A binder for this site on the Halobacterial output domain-containing protein from Halorubraceae has to cover a patch of aliphatic and aromatic side chains surrounded by charged ones, many of them acidic. Burying nonpolar surface releases water, but burying a charge without a partner costs energy, and the two kinds of surface lie close together here. All structures and binding outcomes below come from computation, not measurement.

Target sequence: MSVTATGHAESPSQAVVEAVAEREGVDPTDLTVPLYDAVDPEALDAVVQEALKYDDPSFRIEFRYYGYTISVSADGSVEVSETA

Starting design, a helical minibinder: MNKEIVKNLYEYLTLFTLRIRRLAESSGEDSDKELVKILKLVLDVIAQIISAYESGEESEEEAMRRFSIAMRILESAYEKLLEKIRERREKKQ

Modelled complex:
């Protein structure tokens, strides 16, 4: 089952790191693979912020990070799922 | 969506990526480099949408909705980059 970590994260990229750390059971600073190996965090944040202007929940950015499939929705919510 | 449409989209993405790279090379501004990073990520999203549609993971309706939004974001970022470059050239004359 996927985990949604949203609400008070400062940015979508931070929300991704926090969600993965929660799944791994570690502090975000203890993750051994940095997010920028998978996606440019500044670009991720900028695209999500721009996507908010269209107010359409169908837009999402999907990528693999830390062995998970990450889905960041236009509203900034993050879904972390184990991939096949 | 059919195989020819997917091929045309792939060719379009390739050409657009080359144009973006040239624009980034002509710019020395950090804000332009940020816009180029946005463009590259959106192109990756478009490639993912095409792949998911080809594999049957998404319906044509879902793919078209996501593609439309991605294209609007891409066009907006591209127009912003062109406008910044144009303004700098006019100031230097």
């Amino acid at each position: 089952m996927s985990v949604t970590a949203t609400g008070h994260a400062e940015s979508p990229s931070q929300a991704v790191v926090e969600a993965v750390a929660e799944r791994e059971g570690v502090d975000p600073t203890d993750l051994t693979v940095p997010l920028y190996d998978a996606v440019d965090p500044e670009a991720l944040d900028a695209v999500v912020q721009e996507a908010l202007k269209y107010d359409d929940p169908s837009f999402r950015i999907e990528f693999r990070y830390y062995g998970y499939t990450i889905s960041v929705s236009a509203d900034g919510s993050v879904e972390v799922s184990e991939t096949a | 969506m059919n195989k020819e449409i997917v091929k045309n989209l792939y060719e379009y993405l390739t050409l657009f990526t080359l144009r973006i790279r040239r624009l980034a090379e002509s710019s020395g501004e950090d804000s332009d480099k940020e816009l180029v990073k946005i463009l590259k990520l959106v192109l990756d999203v478009i490639a993912q949408i095409i792949s998911a549609y080809e594999s049957g993971e998404e319906s044509e309706e879902e793919a078209m909705r996501r593609f439309s939004i991605a294209m609007r974001i891409l066009e907006s970022a591209y127009e912003k980059l062109l406008e910044k470059i144009r303004e700098r050239r006019e100031k230097k004359q």

The binder presents its second and third helices to the target. From helix 2, I38, L41, V42 and V45 cover a nonpolar patch that includes target A43, V47, F59 and I61. From helix 3, I69 and I73 meet target Y54 and F59. Mutations always refer to the binder, and each mutant is made from and compared with the best design so far.

The model suggests that L41->E with R65->M leaves affinity for the target far lower than before. L41 had been nestled among target V39, A43, L44, V47 and I61, and R65 had formed a salt bridge with target D56. The mutant has no reliable placement, so its contacts cannot be read. A carboxylate in that oily hollow is the likelier culprit, though the mutations are not tested separately.

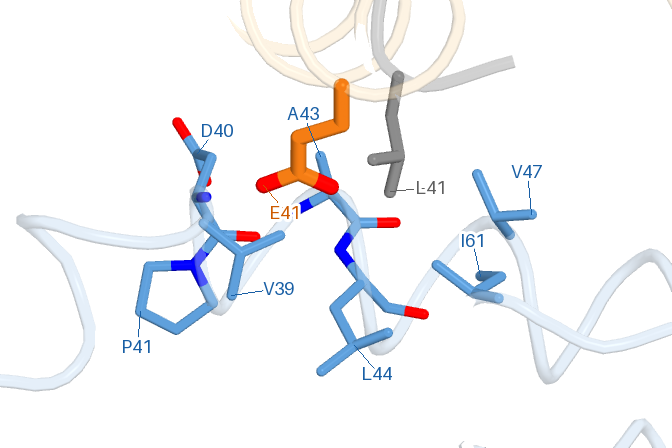
L41->E, laid onto the earlier design's pose near target V39, A43, L44, V47 and I61, with the old side chain gray, the new one orange and target residues blue. Only one of the repeated predictions is pictured each time, with dashes for its possible hydrogen bonds; the text goes by what most predictions agree on, which may be fewer bonds.

When you put E34->Y, V45->I, Q48->R and R72->I into the binder, predicted affinity falls steeply. Again the model settles on no clear arrangement. V45 had rested against target F59 and I61, Q48 had hydrogen-bonded to the backbone of target E62, and R72 had leaned on target Y54. Larger side chains at 45 and 48 may crowd the target's strand, but any of the four could contribute.

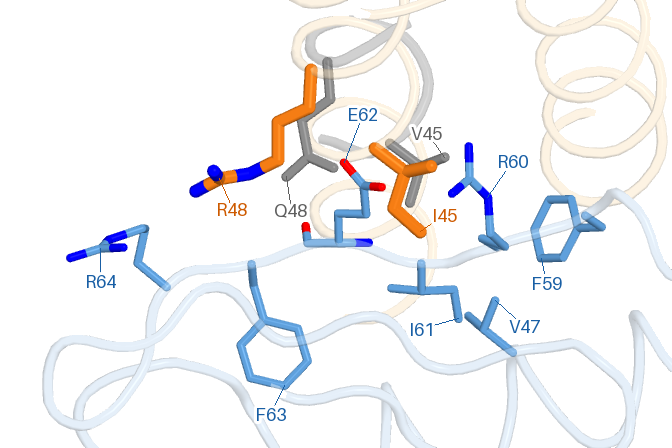
V45->I and Q48->R near target F59, R60, I61 and E62.

If E34->L and E58->D are applied, binding is expected to go up. E34 had held a negative charge near target E42, whereas leucine lies against that residue without repulsion. The shorter D58 only grazes target R60, where glutamate made a salt bridge. Relief of the charge clash is thus the more plausible source of the gain. Both mutations are carried forward.

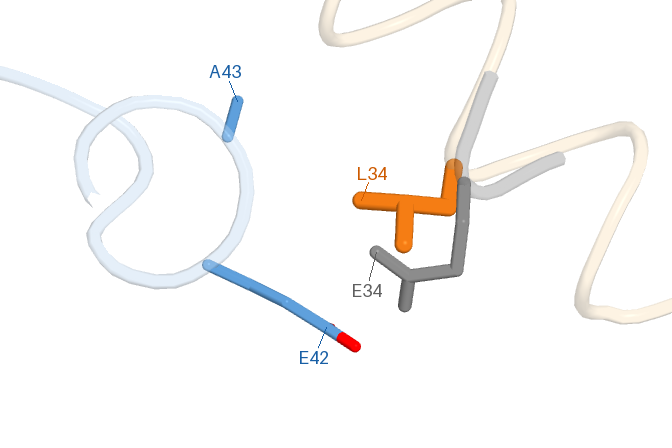
E34->L beside target E42 and A43.

With R72->N, the modelled binder grips the target about the same. Asparagine still touches target Y54, so the length and charge of arginine seem unnecessary here. The best design so far keeps R72.

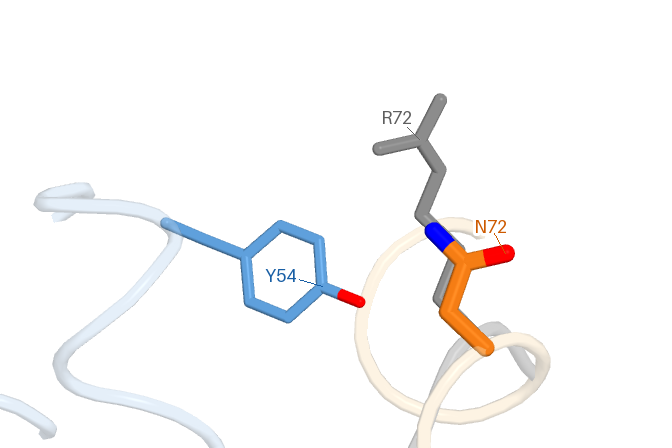
R72->N beside target Y54.

The next mutant, I38->F, R72->K, I73->Y and S76->N, is a predicted regression from the best design so far. The binder adopts a different pose. F38 keeps target V47 but loses A43 and A46, while Y73 trades target E50 and A51 for V47 and still touches F59. K72 leaves target Y54, and N76 lacks serine's hydrogen bond to target E50. The two rings may be too bulky for the original fit, and the set is dropped.

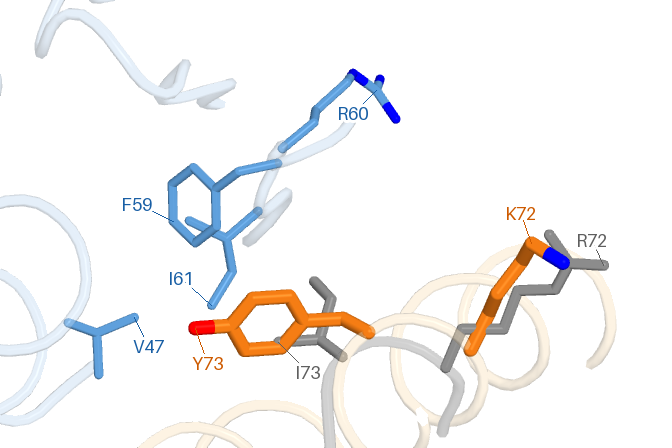
I73->Y and R72->K near target V47, F59, R60 and I61, with the old binder laid onto the new pose.

In the K37->Q mutant, predicted recognition of the target is intact. Glutamine stays against target D40 but cannot make lysine's salt bridge. That pair apparently adds little, as is common for charges exposed to water. K37 stays.

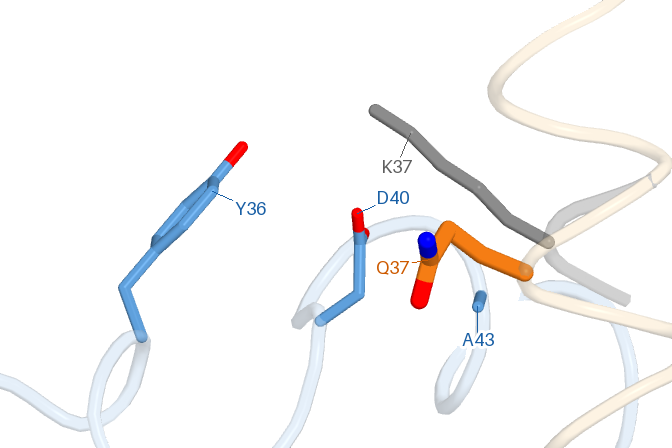
K37->Q near target Y36, D40 and A43.

The model suggests that V6->I leaves affinity where it was. Position 6 lies in helix 1, and neither side chain has a lasting contact with the target. The mutation is not kept.

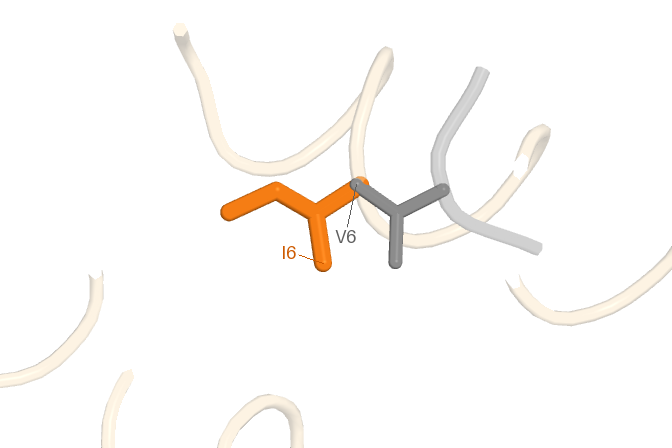
V6->I, with no target residue close enough to draw.

When you put L34->Y, R65->E, R66->L and I73->N into the binder, computed affinity drops sharply. No dependable pose emerges. I73 had lain against target E50, A51 and F59, a largely nonpolar setting that should suit asparagine poorly. E65 could also be repelled by target D56. These are reasonable suspects, but the changes at 34 and 66 may share the blame.

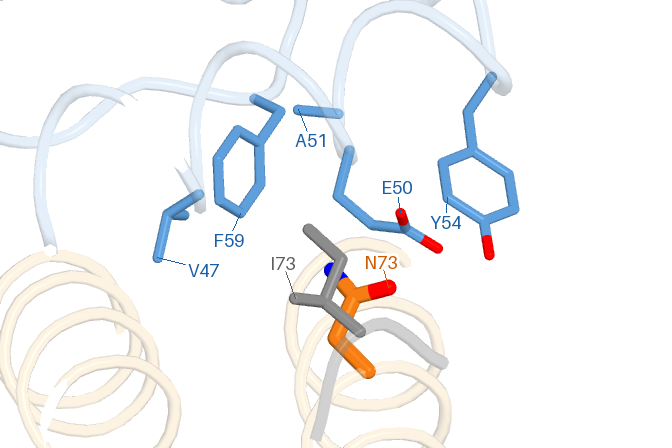
I73->N, laid onto the earlier design's pose near target V47, E50, A51, Y54 and F59.

If E62->D is applied to the binder, binding is expected to stay flat. Neither acid at this helix 3 position engages the target consistently, so shortening it has little to disturb. The binder keeps its glutamate.

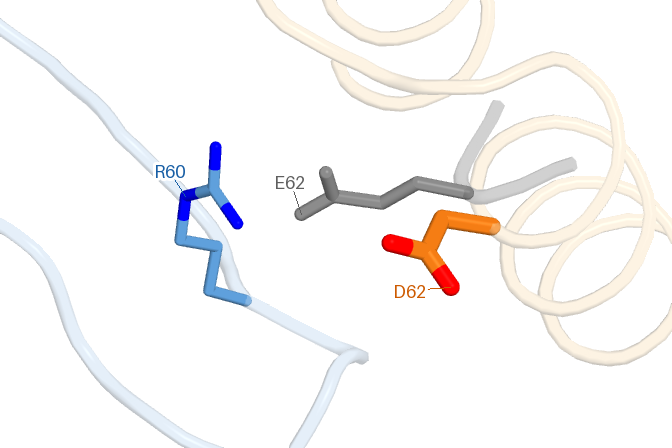
Binder E62->D near target R60.

With S27->A, I38->V, E57->K and R89->I, the binder is predicted to grip the target better. Only position 38 is in steady contact, and valine keeps target A43 and V47 while giving up A46. Elsewhere, S76 loses its hydrogen bond to target E50. These contacts do not explain the gain, although swapping an acid for lysine could help near an acidic target. All four mutations are carried forward.

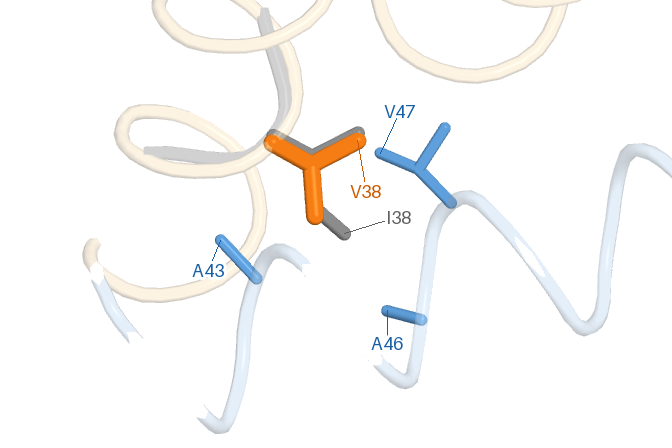
I38->V against target A43, A46 and V47.

The R66->A mutant shows no predicted change from the best design so far. Arginine had touched target S58 and R60, hydrogen-bonding to the S58 backbone while holding its charge near that of R60. Alanine still touches S58 and bonds to it through its own backbone. Lost contact and relieved repulsion may roughly cancel. The mutation is not adopted.

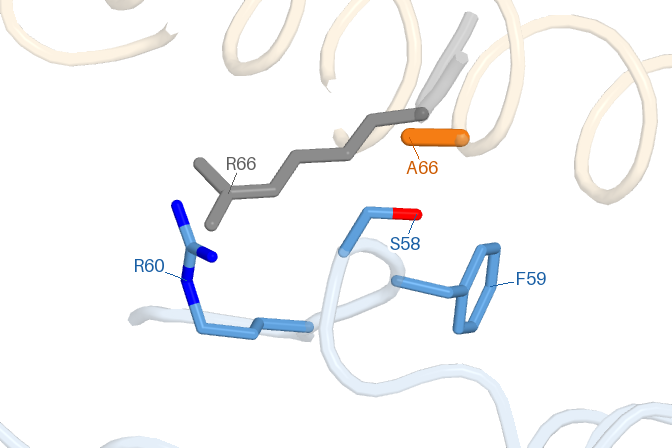
R66->A beside target S58, F59 and R60.

In the mutant with D32->E and S76->K, predicted recognition of the target is better. Position 32 stays out of the interface. S76 had hardly reached target E50, but lysine lies along it and forms a salt bridge, despite the nearby positive charge of target K53. Binder R65 also pairs with target D56, while binder D58 loses a salt bridge to target R60. The added reach at 76 probably helps, and both mutations are kept.

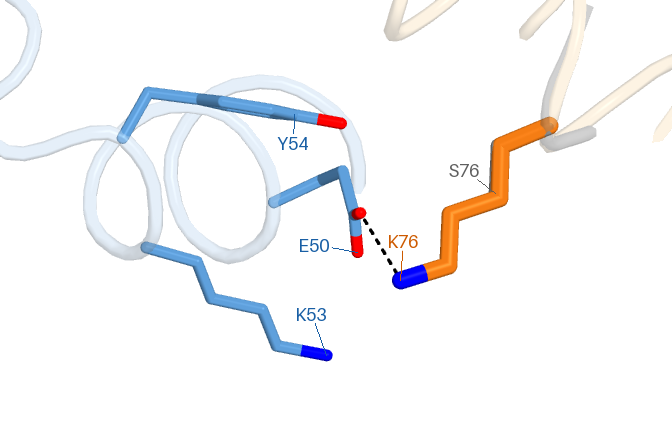
S76->K among target E50, K53 and Y54.

The model suggests that L41->I, R66->K, A70->R and K76->R together leave affinity much lower than before. I41 keeps leucine's partners, and K66 only brushes target S58. R70, replacing an alanine that just reached target F59, now engages target D56, S58 and F59. R76 exchanges the salt bridge to target E50 for a hydrogen bond to Y54. The pose shifts, however, and binder L34 and V38 lose their hold on the target's helix. A long side chain at 70 may pry the surfaces apart, so new contacts need not mean a better fit. None of these is retained.

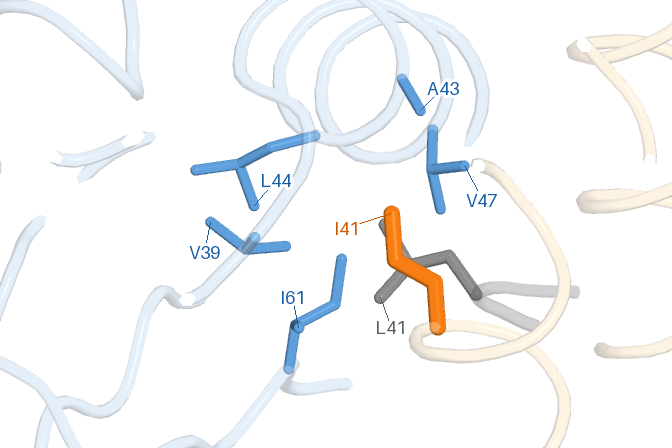
L41->I among target V39, A43, L44, V47 and I61.

When you put E62->V and R66->K into the binder, modelled affinity holds. Binder position 62 remains free of the target, and K66 touches target S58 without arginine's hydrogen bond. This suggests that lysine at 66 is not the main fault in the previous mutant. The best design so far stands.

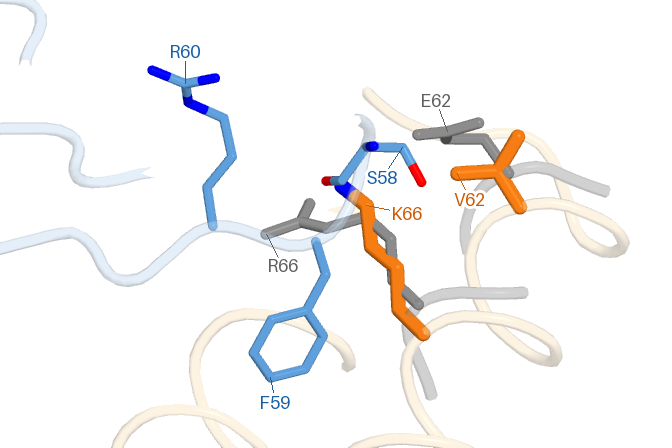
R66->K and E62->V near target S58, F59 and R60.

If K37->H and K76->Y are applied, binding is expected to go down a long way. The salt bridges to target D40 and E50 both vanish. H37 bonds instead to the backbone of target A38, while Y76 still touches target E50. The binder shifts, and its L41 loses target V39 and A43. Since glutamine is tolerated at 37, losing that charge alone is an unlikely explanation. The rings may fit badly, or the two losses may add up. Both lysines stay.

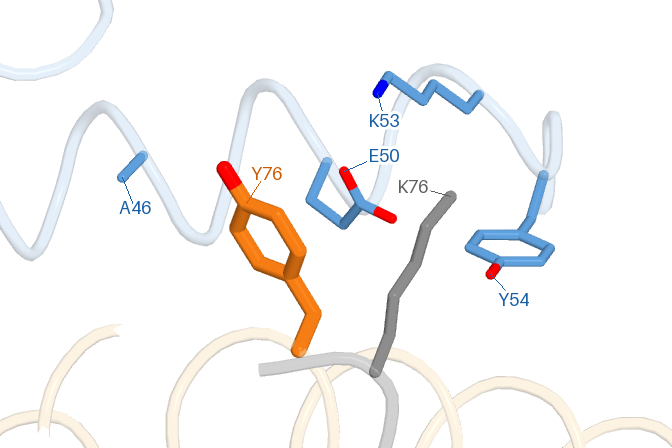
K76->Y near target A46, E50, K53 and Y54.

With M1->S, the modelled binder grips the target about as well as before. Neither residue at the start of the chain holds on to the target, and M1 stays.

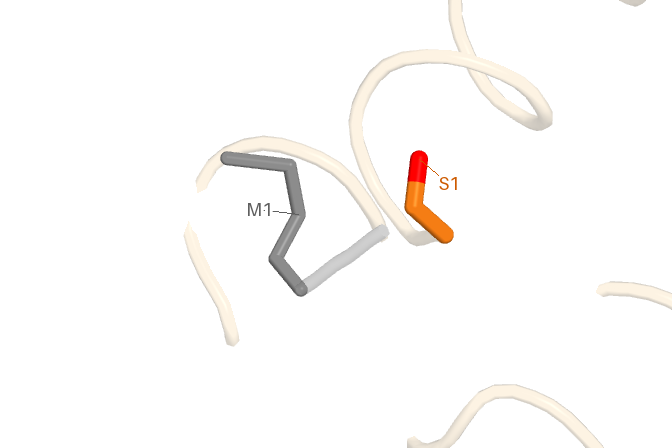
M1->S, with the old binder laid onto the new pose and no target residue close enough to draw.

The K76->L mutant brings no predicted change from the best design so far. Leucine lies against target E50 with no salt bridge, and also with no charge to oppose target K53. Position 76 may therefore depend more on a non-aromatic side chain reaching E50 than on charge, although new bonds from binder D58 and R66 to target R60 could be compensating. K76 remains.

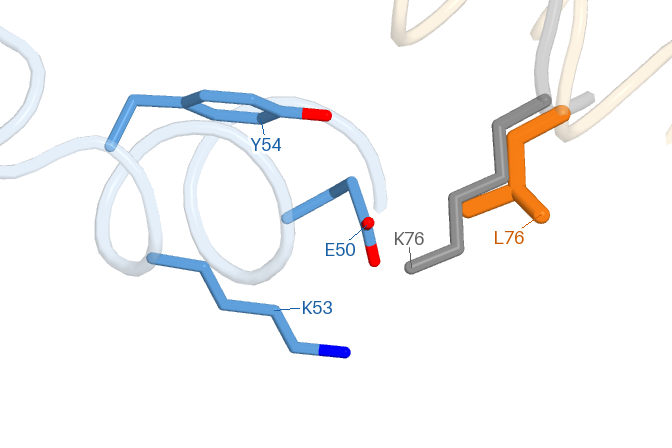
K76->L near target E50, K53 and Y54.

In the mutant with V42->Y and E62->Y, predicted recognition is far poorer. V42 had touched target V47, and tyrosine reaches F59 as well, while Y62 makes no lasting contact. Helix 3 gains some contacts through K76 and K80, but R65 loses target D56, R72 loses target Y54 and I73 loses target E50. Since binder position 62 has tolerated other changes, excess bulk at 42 is the likelier cause. The pair is dropped.

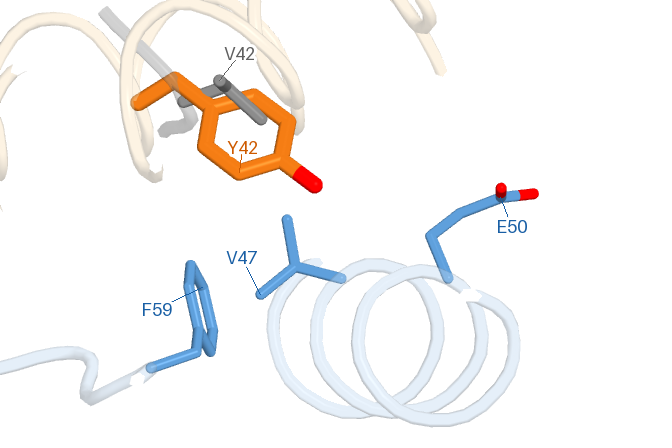
V42->Y beside target V47, E50 and F59.

The model suggests that R66->A, now made in the design carrying E32 and K76, leaves affinity higher than before. Alanine again keeps the contact and a hydrogen bond with target S58, and binder D58 regains its salt bridge to target R60. Removing arginine may free that pair to form, though binder V38 loses target V47 and binder L41 loses target I61. The same mutation was neutral earlier, so the benefit may depend on the background or on variation between predictions. It is carried forward.

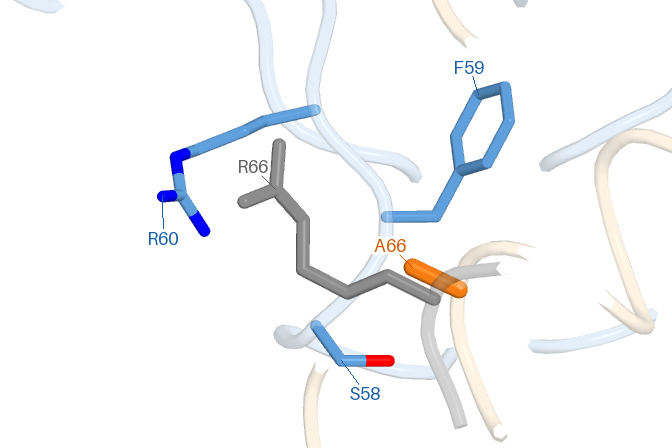
R66->A near target S58, F59 and R60.

This design is the best overall, and is predicted to bind far better than the start, with a confidently modelled interface. It carries S27->A, D32->E, E34->L, I38->V, E57->K, E58->D, R66->A, S76->K and R89->I. In this complex, binder K57 also forms a salt bridge with target E62.

Final design: MNKEIVKNLYEYLTLFTLRIRRLAESAGEDSEKLLVKVLKLVLDVIAQIISAYESGKDSEEEAMRAFSIAMRILEKAYEKLLEKIRERIEKKQ

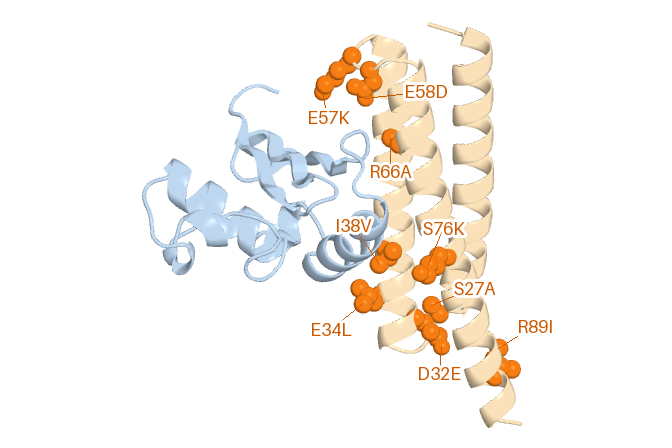
The whole final complex, with the target pale blue, the binder pale orange and side chains that differ from the start as orange spheres.

For this target, the predictions favor an aliphatic core of modest size. Binder L41 fills the hollow of target V39, A43, L44 and V47, flanked by valines at 38, 42 and 45, while I69 and I73 cover target F59 and its neighbours. Around this core they favor an uncharged residue at 34 beside target E42, a small one at 66 beside target S58, and lysine or leucine at 76 to reach target E50. Binder Q48 bonds to the target's strand backbone, and K37, D58 and R65 meet target D40, R60 and D56 with opposite charges, though the charge at 37 appears dispensable. The changes to avoid, all inferred from mutants with several mutations, are charged or polar residues at 41 and 73, aromatic rings at 38, 42, 73 and 76, and a long side chain at 70.